Scientist: The target is a TIGR01244 family phosphatase from Pseudomonadota: MERMRRLTPNVSVASQISEEDVARLAALGFRTIVNNRPDGETPNQPPGAAIRAAAARHGLAYVDVPVVSGQLTEDDVAAAQMVLARADGPVLMFCNSGTRSTALWALAEAHHLDPDTILATARDAGYDLGGLRAALAYRWQNGDGAHSRH

The starting minibinder is: PPFFLFAVADDDDPAFVFAAVVDPDAERVTADAVDRNGRRYRFSYRRDAGRFRLDEEPVLLER

A model of the two together, with the target as the first chain:
Amino acid sequence: MERMRRLTPNVSVASQISEEDVARLAALGFRTIVNNRPDGETPNQPPGAAIRAAAARHGLAYVDVPVVSGQLTEDDVAAAQMVLARADGPVLMFCNSGTRSTALWALAEAHHLDPDTILATARDAGYDLGGLRAALAYRWQNGDGAHSRH
Amino acid sequence: PPFFLFAVADDDDPAFVFAAVVDPDAERVTADAVDRNGRRYRFSYRRDAGRFRLDEEPVLLER
Repeated sequence: MERMRRLTPNVSVASQISEEDVARLAALGFRTIVNNRPDGETPNQPPGAAIRAAAARHGLAYVDVPVVSGQLTEDDVAAAQMVLARADGPVLMFCNSGTRSTALWALAEAHHLDPDTILATARDAGYDLGGLRAALAYRWQNGDGAHSRH
Repeated sequence: PPFFLFAVADDDDPAFVFAAVVDPDAERVTADAVDRNGRRYRFSYRRDAGRFRLDEEPVLLER
């Protein structure tokens, strides 16, 4: 599946998926689908509800964390962080091109993963998140490790 | 603490990924970003219902 890119052993990102792709994701061992794309962005966009129904038929968990293009928020990051912390097995996150999903993953992980590792991981998957460096650094410096150092 | 505005876009517009520190009480915010080819774009946001919303498509600025 050329639209899918692995970030870590447990997290992959992809462009828009179809109902048919859900069966393939299940066969590959995915346990959770995270939909980062609001409905109605383009006329031919598959409805999230159809993908949710396909996930249920194949025994995958399905979570909506919609990110409005150009308007990623701290609430989006908090929701993604919770989903990733609670996931049991491999997670597939998708949006239109995978960029929003990858950015969301990066910000959600920055509390415990340094910016250079995050940026290199994303770049190896084909995503240039260089513009987030300051935000990633802030979250890293104020994350789990830094939190205990008042 | 800094308030970050995250411009992460991947619909039909050029894909952009950047964060800017902004005044959370501003009515409007602009930010300039450079894509990987060196082209500079201006993003304009308007405050709407407690969050910033992209007010128009990013404007290509001449080099």

Where do they meet?

Colleague: The binder's first strand pairs with the target's loop at Gly70 and Leu72, laying Phe4, Phe6 and Val8 against the neighbouring helices. Binder Asp10 reaches the target's Asn96–Arg100 stretch, while Val17 to Ala19 in the second strand meet target Leu129, Gly131 and Leu132. All structures and effects here are computed by a prediction model, not measured.

Scientist: What does P2K/F4H/V17I/Y45W do?

Colleague: It is predicted to bind far worse, and cannot be placed reliably. Originally, Pro2 and Phe4 touch target Tyr138, Val17 meets Leu129 and Leu132, and Tyr45 hydrogen-bonds to Gly70's backbone. Added polarity and the missing tyrosine hydroxyl could both matter, but their effects are inseparable.

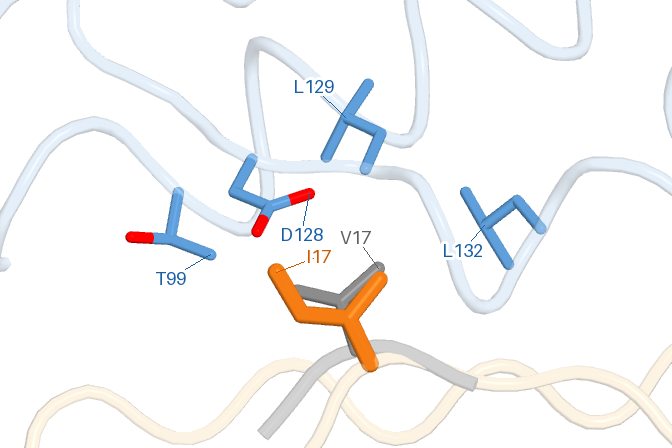
V17I near target Leu129 and Leu132, with the old side chain gray, the new one orange and target residues blue. In every panel, a dashed line is a polar contact in that particular model; a bond that most other predictions lack is treated as absent in the text.

Scientist: And F6K alone?

Colleague: The modelled interface deteriorates. Phe6 lies against target Leu72, Glu74, Leu107 and Ala135. Lysine keeps the backbone bond to Leu72, touches both leucines and forms a salt bridge with Glu74, but loses Ala135. Bringing a charge into these largely nonpolar surroundings probably costs more than the bridge repays.

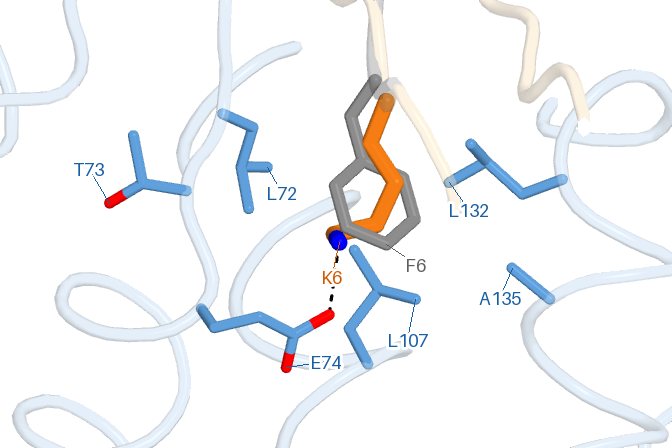
F6K with target Leu72, Glu74, Leu107 and Ala135.

Scientist: How about P2M/F6V/D10H/F18V?

Colleague: That is predicted to diminish binding sharply, leaving no trustworthy pose. It alters the residues facing target Tyr138, Leu107 and Gly131, and removes Asp10's negative charge beside Arg100. No single mutation can be blamed.

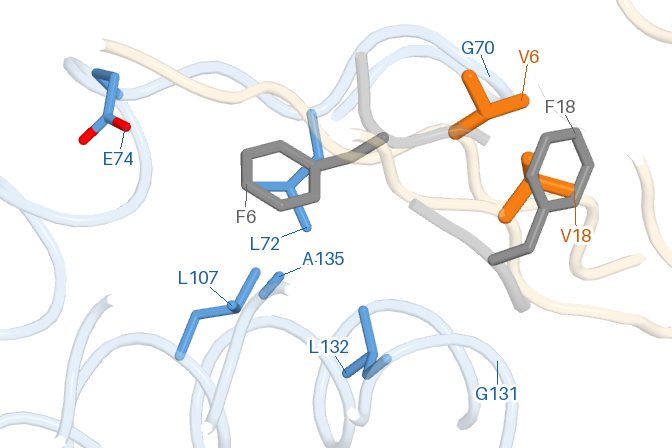
F6V and F18V with target Leu72, Leu107 and Gly131.

Scientist: What happens with D10I?

Colleague: The mutant is predicted to bind worse. Asp10 hydrogen-bonds to the target backbone at Ser97, Thr99 and Arg100, and to Ser97's side chain, and forms a salt bridge with Arg100. Isoleucine loses all this and only contacts Gly70, while binder Phe4 loses Ala134. This pocket seems suited to an anion.

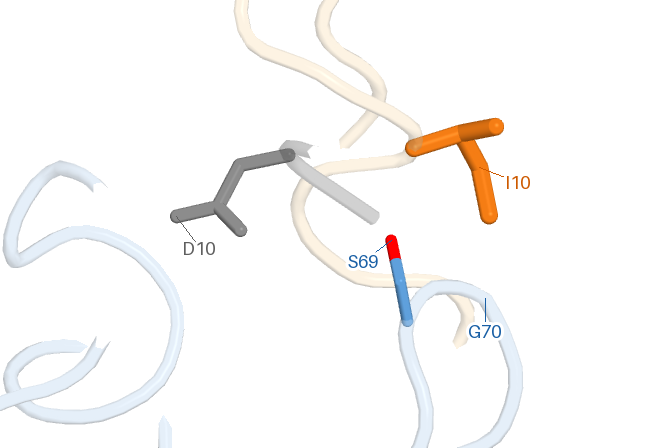
D10I near target Ser69 and Gly70, with the old binder laid onto the new pose.

Scientist: And A19L, in the second strand?

Colleague: The modelled interface deteriorates severely, with no dependable placement. Ala19 makes a backbone hydrogen bond to target Gly131. So close an approach probably leaves too little room for leucine.

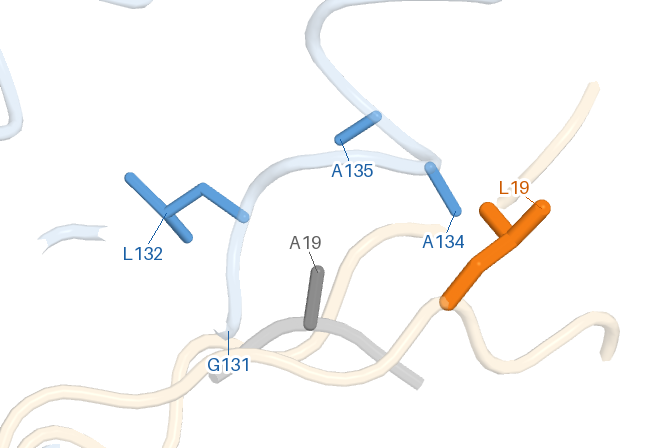
A19L laid onto the earlier design's pose, beside target Gly131, Leu132 and Ala135.

Scientist: What about L54V?

Colleague: Predicted binding is about the same. Leu54, in the fifth strand, only grazes target Gln71. Valine contacts Gly70 and Gln71 and makes a backbone bond to the latter, yet that brings no evident benefit. The starting design remains the current lead.

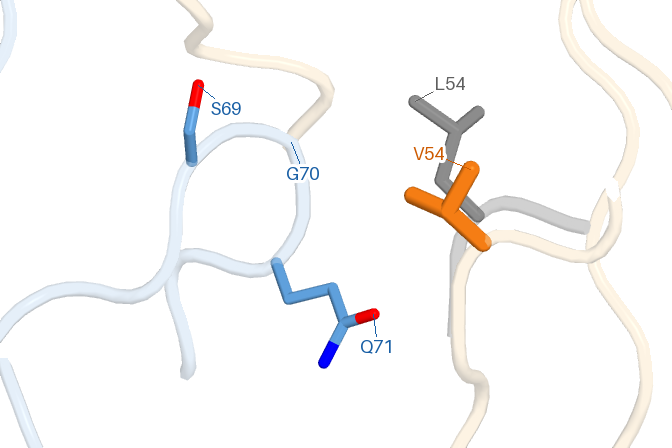
L54V beside target Gly70 and Gln71.

Scientist: How does F6I fare?

Colleague: It is predicted to boost binding, and becomes the current lead. Isoleucine keeps the backbone bond and the contacts with target Leu72 and Leu107, giving up Glu74 and Ala135. Binder Leu5 and Phe52 now engage Gln71. A branched, uncharged side chain may suit both the strand and the leucines. Since isoleucine also loses Ala135, that loss alone is unlikely to explain lysine's result.

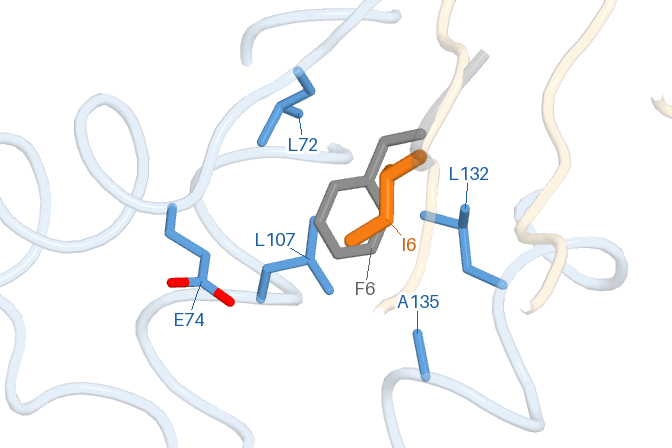
F6I with target Leu72, Glu74, Leu107 and Ala135.

Scientist: On that background, I6Y/A7G/A9R/R53V?

Colleague: The modelled interface improves, making this the current lead. Tyr6 retains the leucine contacts, recovers target Ala135 and hydrogen-bonds to Glu74, offering a polar tip without a charge. Val53 contacts Gln71, whereas Arg53 had no steady partner. Positions 7 and 9 still only brush the target loop. Binder Asp10 gains contacts with Asn96 and Arg100, and Leu54 replaces Leu5 and Phe52 at Gln71. The credit belongs to the combination.

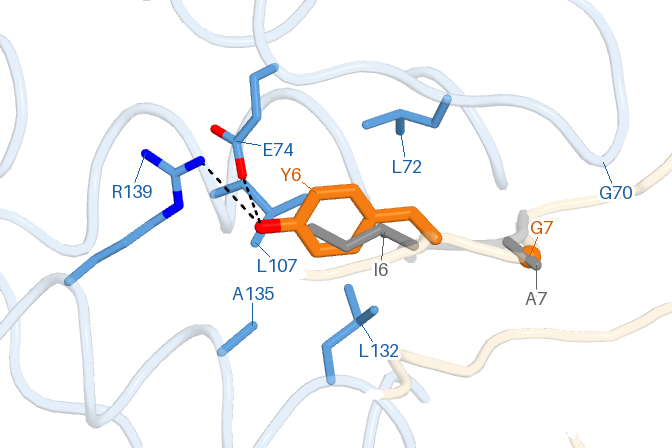
I6Y and A7G with target Gly70, Leu72, Glu74 and Ala135.

Scientist: Does G50D change anything?

Colleague: The modelled interface is essentially unchanged, so it isn't kept. Neither glycine nor aspartate at this loop position has a lasting target contact.

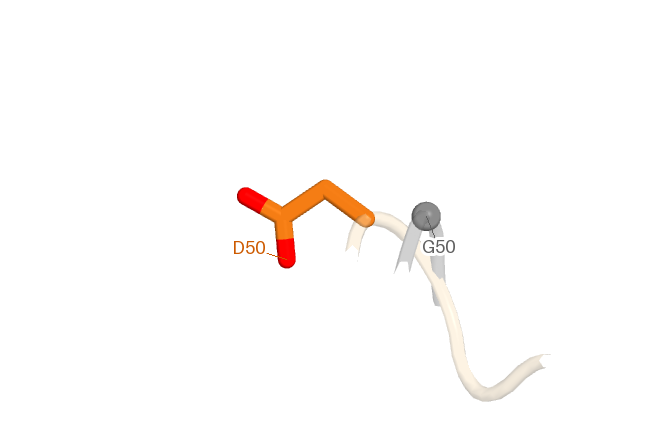
G50D, with no target residue close enough to be drawn.

Scientist: And G7Y/V8L/A19Y/L54S?

Colleague: It is predicted to bind much worse, and its position becomes uncertain. In the current lead, Gly7 skirts target Gly70, Val8 sits among Leu72, Thr99, Arg100 and Ala103, and the backbones of Ala19 and Leu54 bond to Gly131 and Gln71. Crowding at 19 would fit A19L, though the other mutations may contribute.

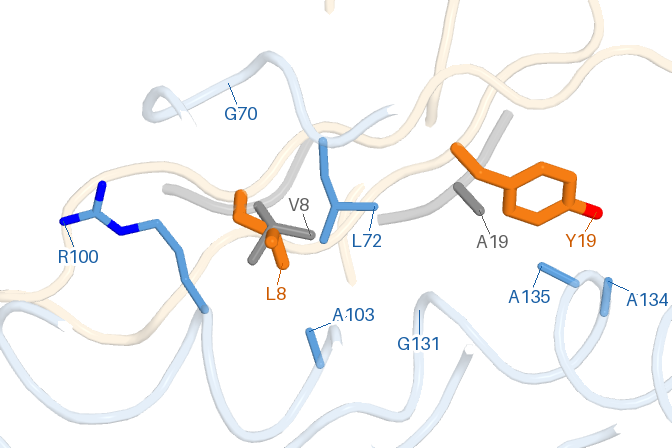
V8L and A19Y with target Leu72, Arg100, Ala103 and Gly131.

Scientist: What does F4M do?

Colleague: It is predicted to diminish binding. Phe4 spans target Ala134, Ala135 and Tyr138, but methionine reaches only Ala135. Binder Tyr6, Ala19 and Leu54 also lose contacts. A flat ring probably covers this helix face better than a flexible chain.

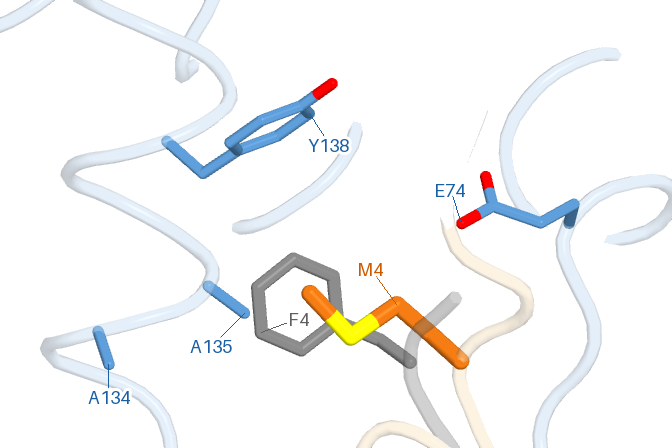
F4M against target Ala134, Ala135 and Tyr138.

Scientist: How about V8I/V21T/V22L/S44T?

Colleague: The modelled interface deteriorates. Ile8 keeps valine's contacts and adds target Leu132, but the backbone bonds from Asp10 to Ser69 and from Leu54 to Gln71 disappear. The extra bulk may nudge the strand, although the other mutations, which have no steady target contact, could affect the fold.

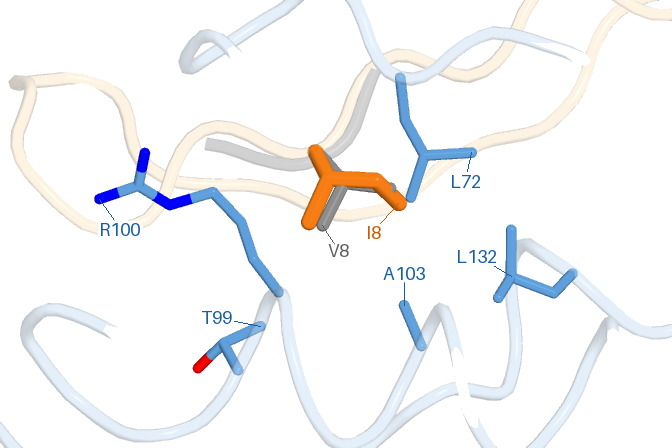
V8I among target Leu72, Thr99, Arg100, Ala103 and Leu132.

Scientist: And A15D?

Colleague: This mutant is predicted to bind better, and takes over as the current lead. Ala15, in a loop, has no consistent contact, while aspartate hydrogen-bonds to target Ser97 and Thr99. It seems to extend the polar network around binder Asp10.

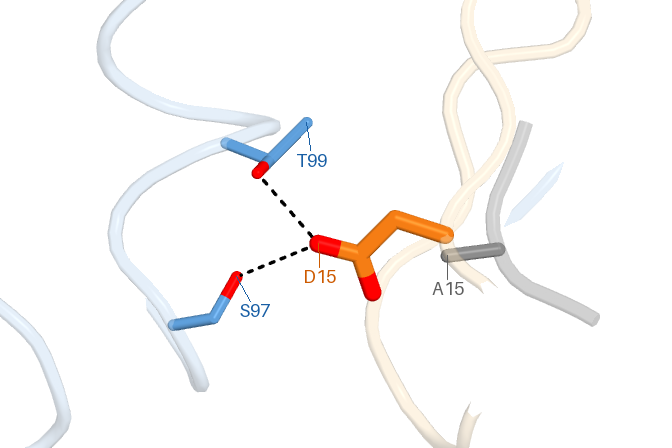
A15D with target Ser97 and Thr99.

Scientist: What comes of R51Q?

Colleague: Predicted binding holds roughly level, and the current lead stays. In the fifth strand, arginine just brushes target Thr73, and glutamine brushes Thr73 and Asp75. Neither appears to contribute much.

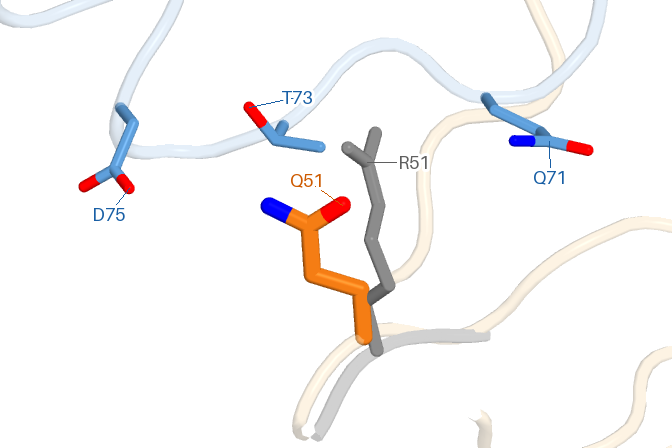
R51Q near target Thr73 and Asp75.

Scientist: And F18H?

Colleague: It is predicted to diminish binding greatly. Both rings only skim target Gly131 and Leu132, so direct contacts don't explain it. Binder Tyr45 loses its bond to Gly70, and Leu54 its bond to Gln71. Perhaps Phe18 supports the binder's own structure in a way that more polar histidine cannot.

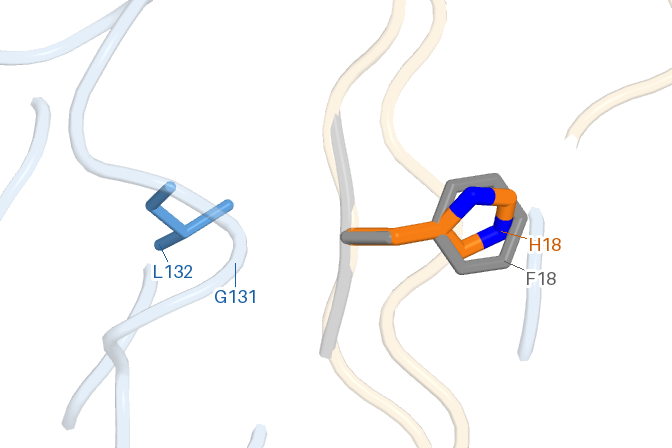
F18H beside target Gly131 and Leu132.

Scientist: What about F18D/A19R/F52Y/L54V?

Colleague: The modelled interface deteriorates badly, and no credible pose emerges. Charges replace Phe18 and Ala19 beside target Gly131, both already sensitive to single mutations. They are likelier causes than the changes near Gln71, where L54V was neutral earlier, but neither is isolated here.

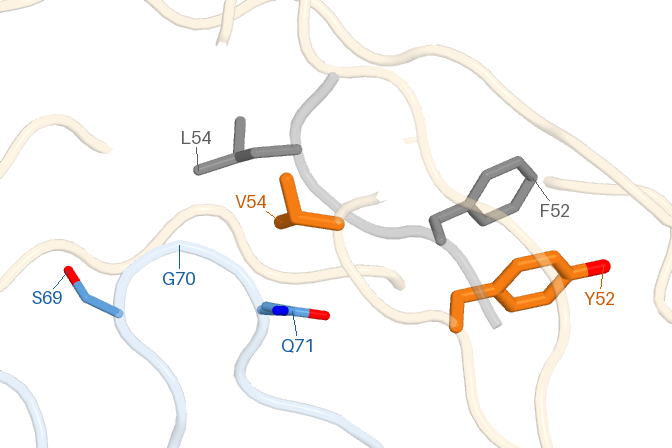
L54V and F52Y near target Gly70 and Gln71.

Scientist: And F4R/Y6D/G7Y/D15Q?

Colleague: It is predicted to bind far worse, without a reliable placement. Charged residues replace the rings covering target Tyr138, Leu72 and Leu107, including Tyr6, which by now hydrogen-bonds to Glu74 and Arg139. Position 7 grows beside Gly70, and the carboxylate facing Ser97 and Thr99 goes. Any of these could contribute.

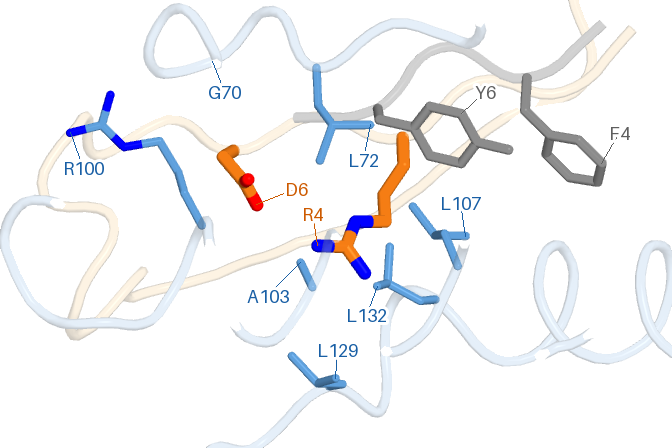
Y6D and F4R laid onto the earlier design's pose, with target Leu72, Arg100 and Leu107.

Scientist: Which design comes out best overall?

Colleague: The one carrying F6Y/A7G/A9R/A15D/R53V relative to the start. It is predicted to bind far better, with a confidently modelled interface: PPFFLYGVRDDDDPDFVFAAVVDPDAERVTADAVDRNGRRYRFSYRRDAGRFVLDEEPVLLER

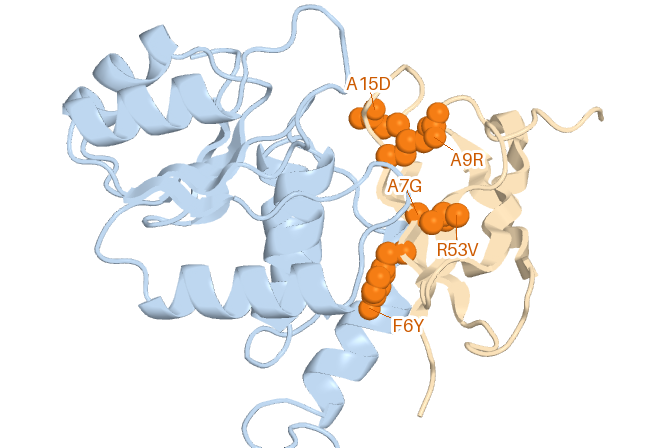
The final complex, with the target pale blue, the binder pale orange and side chains that differ from the start as orange spheres.

Scientist: So what does this target want from a binder?

Colleague: The predictions favor a strand paired with target Gly70 and Leu72, presenting phenylalanine at binder position 4, an uncharged, largely hydrophobic residue such as isoleucine or tyrosine at 6, and probably valine at 8. They favor aspartates at 10 and 15, facing the target's Ser97–Arg100 stretch, with phenylalanine at 18 and a small alanine at 19, next to Gly131. Binder Pro2, Asp11, Val17, Tyr45, Val53 and Leu54 add contacts, though none is individually shown to be needed.

The predictions argue against a charge at 6, losing the ring at 4, a hydrophobic replacement at 10, polarity at 18 and bulk at 19. An added contact is not enough in itself, since it has to fit without disturbing the rest of the interface.